# Designing a minibinder against a Hyphomonadaceae monooxygenase

The target was an antibiotic biosynthesis monooxygenase from Hyphomonadaceae.

Target sequence: MFTVIYRWKLKTGQEEAFRGRWAEATRMIRSRCGSYGSSLFYEADNIWCAIACWPSSEARDDCTREDPVPEKVWEKMRACVEERLPARELTLDTYLWSGEIRENPEASR

Starting binder sequence: NEAELLRNAIADMEKNLAELEQIAENRAKGIPPSPKSEFASFTAKRTENSIRSLRRRIKLYRRMLARAEAQ

All structures and binding outcomes here were predicted by computation, not measured.

## Helix contacts along target residues S31 to Y36 and P55

The first candidate carried the binder mutation Y61E, and predicted affinity fell sharply relative to the starting design, which served as the reference. Y61, on helix 2, had hydrogen-bonded to the backbone of target C33 and G34 while resting against G34 and P55. With glutamate, the binder could not be placed reliably. A shorter, charged side chain probably could replace neither the ring's packing surface nor the reach of its hydroxyl.

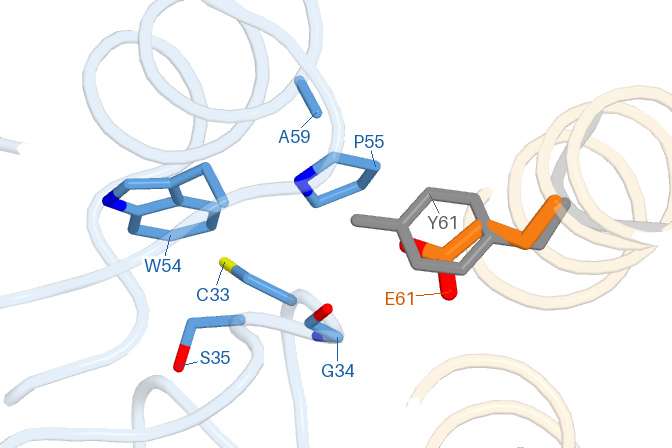
Y61E laid onto the earlier design's pose near target C33, G34 and P55, with the old side chain gray, the new one orange and target residues blue. In every panel, a dashed line is a polar contact in that particular model; the description keeps to bonds found in a majority of the models.

L5F, on binder helix 1, greatly reduced predicted binding. The leucine had lain against target Y36, whereas the phenylalanine candidate had no dependable binding mode. Both residues are hydrophobic, so the difficulty may have been the size and rigid shape of the ring.

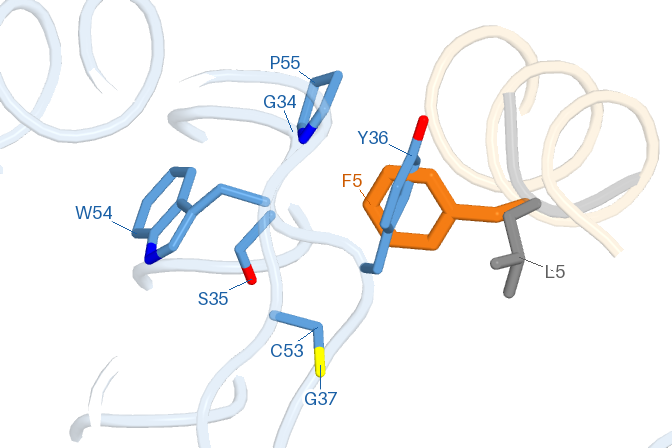
L5F laid onto the earlier design's pose, with target Y36, W54 and P55.

With M64A on helix 2, the modelled interaction got weaker. Binder M64 had packed against target P55, and the position of the mutated binder was uncertain. Alanine was plausibly too short to cover the nonpolar proline ring.

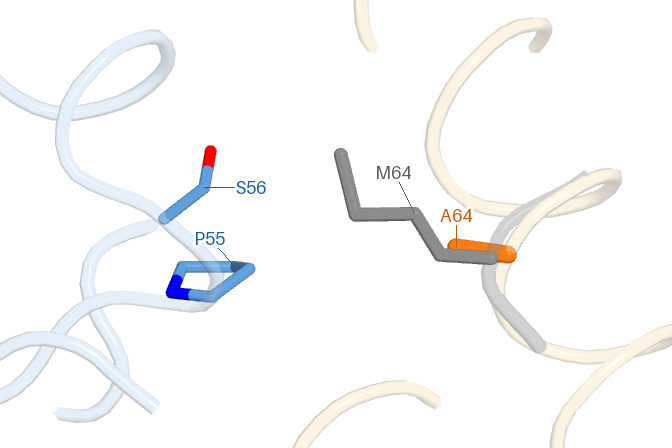
M64A beside target P55 and S56.

N16S on helix 1 improved predicted binding and became the reference. The asparagine had packed against target S31 and hydrogen-bonded to it; the serine bonded to that residue's backbone. Binder N1 also gained a backbone hydrogen bond to target E100. A smaller polar side chain may have let the helix sit more comfortably against the target.

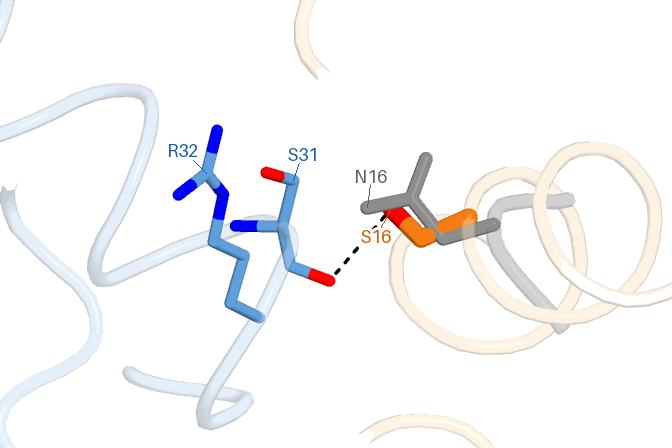
N16S beside target S31 and R32.

## Helix 2 and its neighbours near target R32 and E66

Predicted affinity fell with S53P. Binder S53 had hydrogen-bonded to target E66, which proline only grazed. The contacts of binder L54 with target R32 and binder N1 with target E100 were lost too. Binder R46 moved away from the like charge of target R32 and bonded to the backbone of target D67, but this did not compensate. Proline lacks both a hydroxyl and a backbone NH, so it probably disturbed the helix as well as removing a bond.

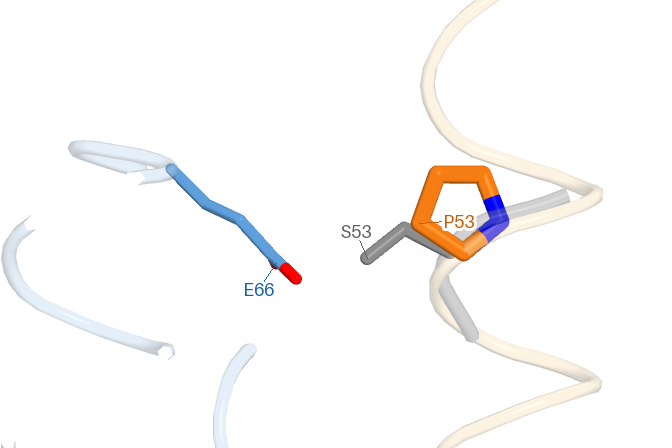
S53P beside target E66.

The combination E2D/L54K/Y61S was expected to reduce affinity greatly. In the reference, binder E2 only brushed target Y36 and P55, binder L54 leaned on target R32, and binder Y61 held the target backbone at C33 and G34. No trustworthy arrangement emerged for this candidate. Placing lysine beside an arginine and removing the tyrosine ring were both plausible costs, but their effects could not be separated.

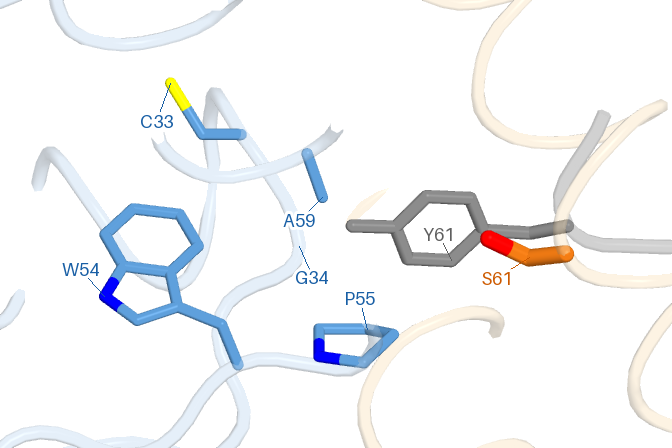
Y61S with target C33, G34 and P55.

L54P weakened the modelled interaction. Leucine's packing against target R32 dwindled to a marginal touch. Salt bridges from binder E38 to target R32 and binder R56 to target D62 disappeared, as did the bond from binder N1 to target E100. Binder M13 and S16 gained packing on target C33 and S31, respectively, but this apparently could not offset a proline within helix 2.

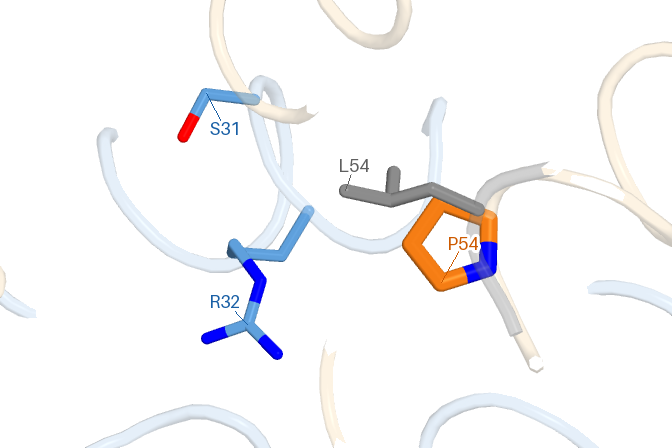
L54P beside target S31 and R32.

## The binder's N-terminus and helix 1

N1V reduced predicted binding. Binder N1 had made a backbone hydrogen bond to target E100, while valine found no lasting contact. Valine has the same backbone groups, so the effect was presumably indirect, perhaps through a shift of the chain's end.

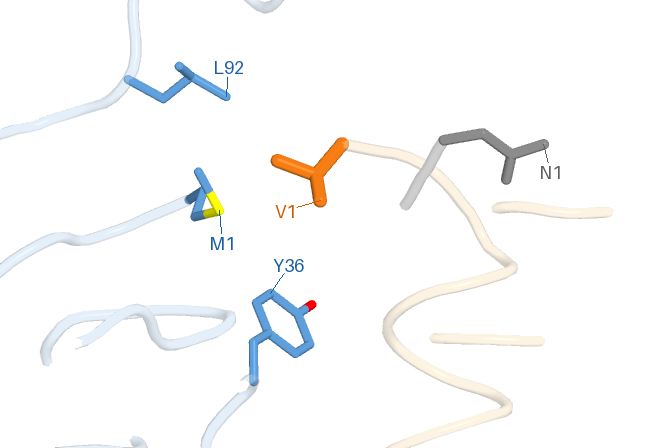
N1V, with the old binder laid onto the new pose, near target M1, Y36 and L92.

L6W brought a steep fall in predicted affinity. Leucine had packed against target Y36, but tryptophan lay against target P55 instead. Binder S16 gained a hydrogen bond to target S31, yet binder R56 and R57 both lost their salt bridges to target D62, and binder N1 lost its bond to target E100. The bulky indole may have shifted the binder enough to disturb contacts on the other helix.

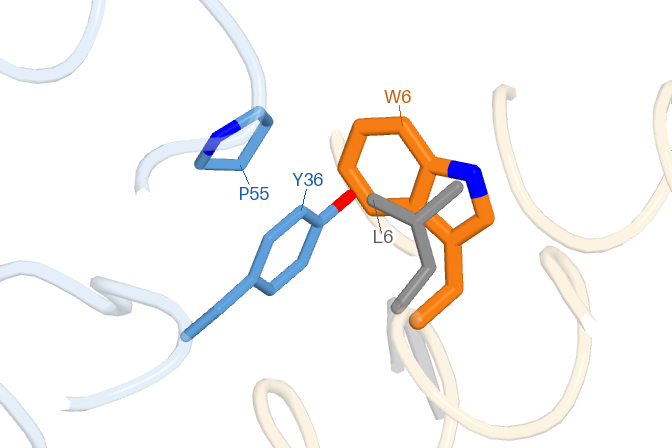
L6W with target Y36 and P55.

For N1E/A9I/Y61F, the modelled interaction was much weaker. The original residues had supplied the bond to target E100, the fit of binder A9 against target G34 and Y36, and the tyrosine's bonds to the target backbone. The candidate could not be positioned with confidence. Isoleucine may have crowded a tight space, and phenylalanine lacks the bonding hydroxyl, but no single mutation could be blamed.

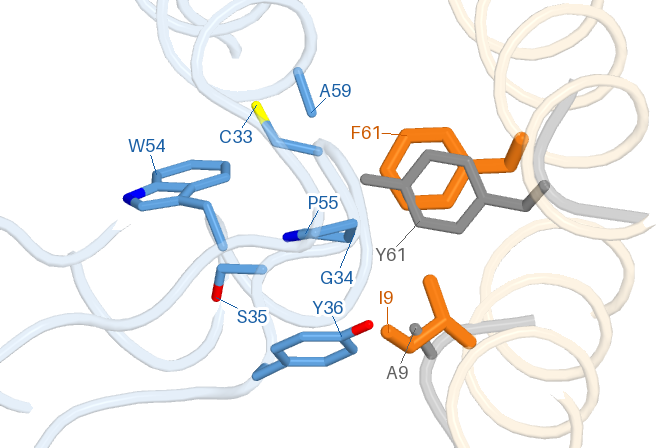
Y61F and A9I with target C33, G34, Y36 and P55.

L5Q left predicted binding essentially unchanged, and the reference kept its leucine. Glutamine rested against target Y36 as leucine had. Together with L5F, this suggested that binder position 5 tolerated polarity more readily than a bulky ring.

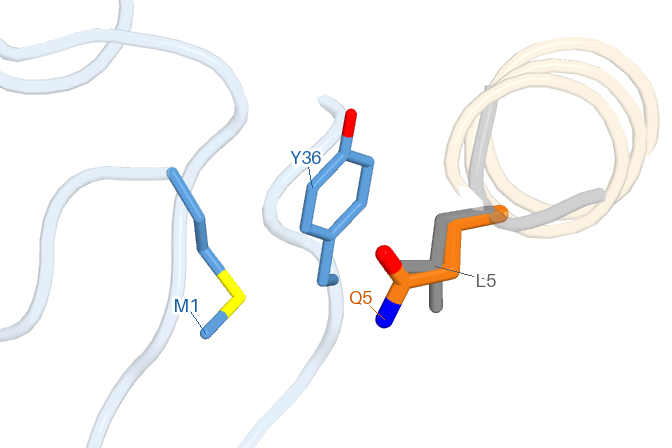
L5Q beside target M1 and Y36.

Predicted affinity also held about steady with D12H, which was not carried forward. Histidine kept the aspartate's packing against target R30 but gave up its salt bridge. Elsewhere, binder E38 gained a hydrogen bond to target S31, and binder N1 lost its bond to target E100. The negative charge at binder position 12 therefore seemed dispensable.

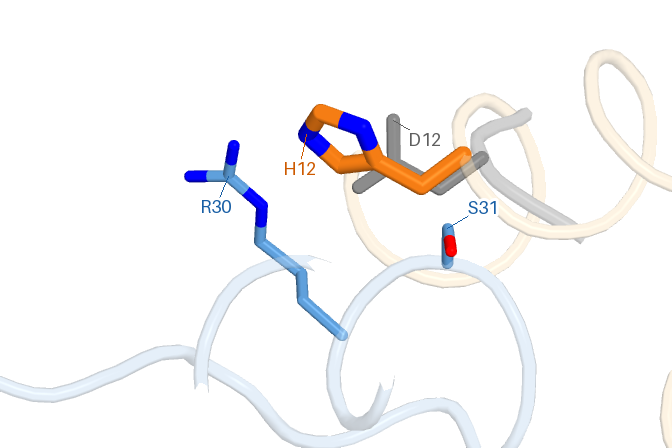
D12H beside target R30 and S31.

E2F was expected to reduce affinity. The glutamate had only skimmed target Y36 and P55, whereas phenylalanine packed against target M1 and L92. The neighbouring bond from binder N1 to target E100 was lost, so the new hydrophobic contact may have drawn the terminus out of a more favorable position.

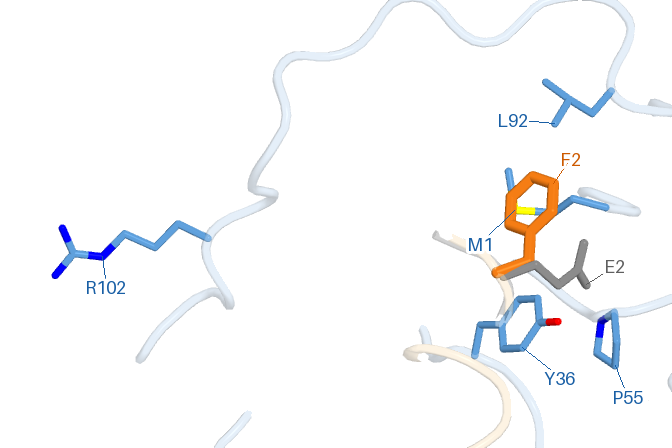
E2F with target M1, Y36, P55 and L92.

## Around the charged target residues R30, R32, D62 and E66

Predicted affinity rose with S53N, and this candidate, which retained N16S, became the reference. Asparagine preserved the serine's hydrogen bond to target E66 and added packing against it. The longer amide side chain probably met the glutamate more fully while still offering a hydrogen-bond donor.

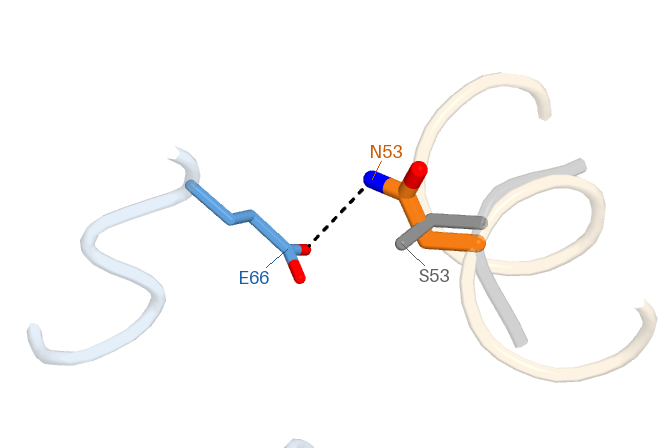
S53N beside target E66.

D12Y/A28K/N49Y strengthened the modelled interaction, and all three mutations passed into the reference. Binder Y12 lost the aspartate's salt bridge but packed against target S31 as well as R30. Binder position 28 had no persistent target contact before or after, and position 49, on helix 2, went from none to a glancing touch on target E66. Binder A9 lost its contact with target Y36, and binder N53 kept its packing on target E66 but not its hydrogen bond. The broader packing of Y12 was a possible explanation, although the mutations were not tested separately.

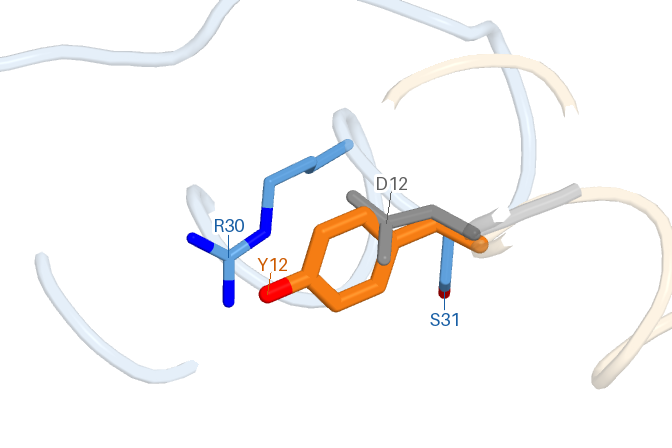
D12Y beside target R30 and S31.

E38R, in the loop between the binder's helices, greatly reduced predicted binding. Glutamate had formed a salt bridge with target R32; arginine instead hydrogen-bonded to target S31. Despite some added contacts, including a salt bridge from binder R56 to target E66, binder R57 lost its bond to the target R32 backbone and binder M64 came away from target P55. Reversing the charge beside R32 probably replaced attraction with repulsion and unsettled the wider interface.

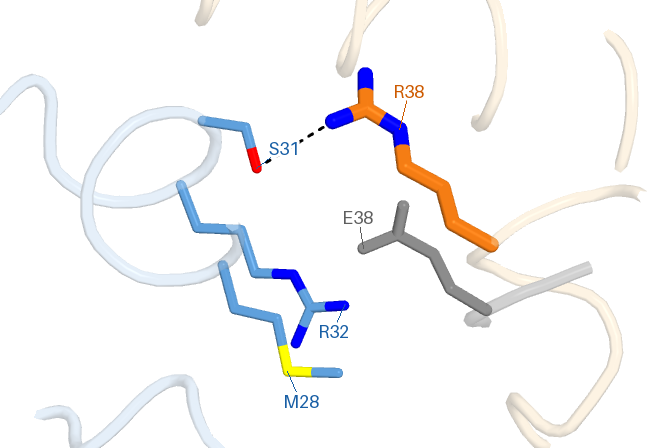
E38R with target M28, S31 and R32.

With A9Y/Y12T/N53W, predicted affinity dropped steeply. Binder A9 had sat against target G34, binder Y12 against target R30 and S31, and binder N53 against target E66. The new complex was too uncertain for its contacts to be read. As in the candidate containing A9I, a larger residue at position 9 may not have fitted, but on both occasions other mutations could have been responsible.

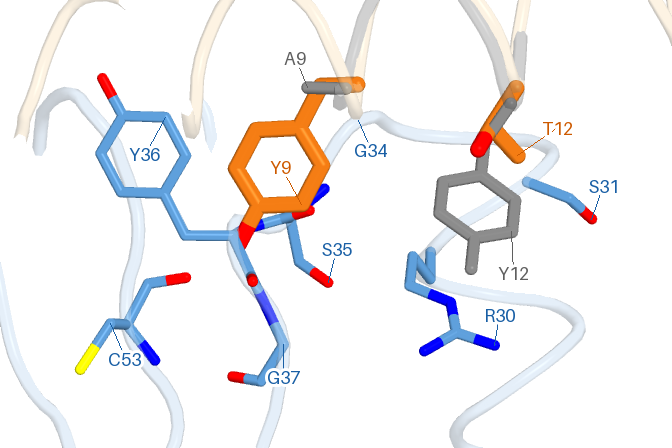
A9Y and Y12T laid onto the earlier design's pose, near target R30, S31, G34 and Y36.

R57N on helix 2 made the modelled interaction far weaker. The arginine had bonded to the backbone of target R32, packed against C33 and formed salt bridges with D62 and E66. Asparagine offered only a hydrogen bond to E66. New contacts from binder M13, F42 and R46 to target C33, R32 and D67, respectively, did not make up the difference. Arginine's length and positive charge seemed particularly suited to spanning the target's backbone and its acidic patch.

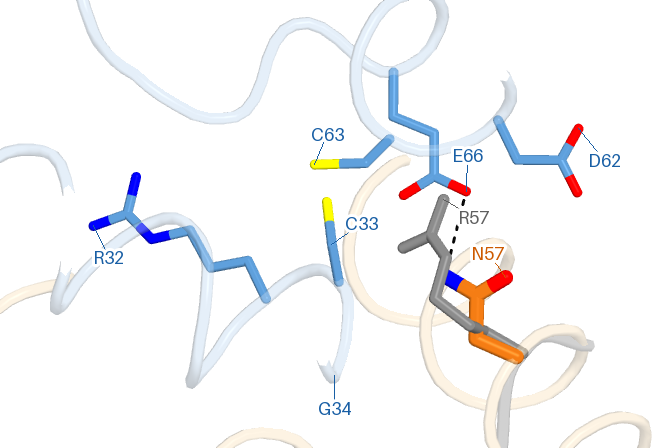
R57N with target R32, C33, D62 and E66.

## The interface as a whole

The best design was the reference established by D12Y/A28K/N49Y. Relative to the start it carried D12Y/N16S/A28K/N49Y/S53N, its predicted binding was greatly improved, and its interface was modelled with confidence.

Final binder sequence: NEAELLRNAIAYMEKSLAELEQIAENRKKGIPPSPKSEFASFTAKRTEYSIRNLRRRIKLYRRMLARAEAQ

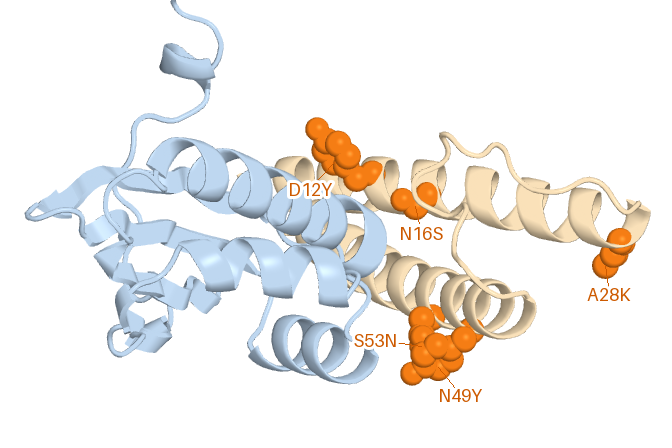
The whole final complex, with the target pale blue, the binder pale orange and side chains that differ from the start shown as orange spheres.

On binder helix 2, the predictions favored arginine at 57 to link the target's R32 backbone with D62 and E66, and tyrosine at 61 to bond to the target's C33 and G34 backbone while covering P55. They also favored sizeable hydrophobic residues at binder positions 54 and 64, against target R32 and P55, and asparagine at 53 beside target E66. Binder R56 added a salt bridge to target D62, though it was never varied. In the loop, acidic E38 was preferred to arginine opposite target R32.

On binder helix 1, the predictions favored medium-sized side chains at 5 and 6 against target Y36, with leucine or glutamine serving at 5, and a small hydrogen-bonding residue at 16 facing target S31. Alanine at 9 and tyrosine at 12 were supported less directly, through combined mutations.

The changes to avoid, according to these predictions, were prolines in helix 2, large aromatic residues at binder positions 2, 5 and 6, a positive charge at 38, and replacement of R57 or Y61 with shorter side chains.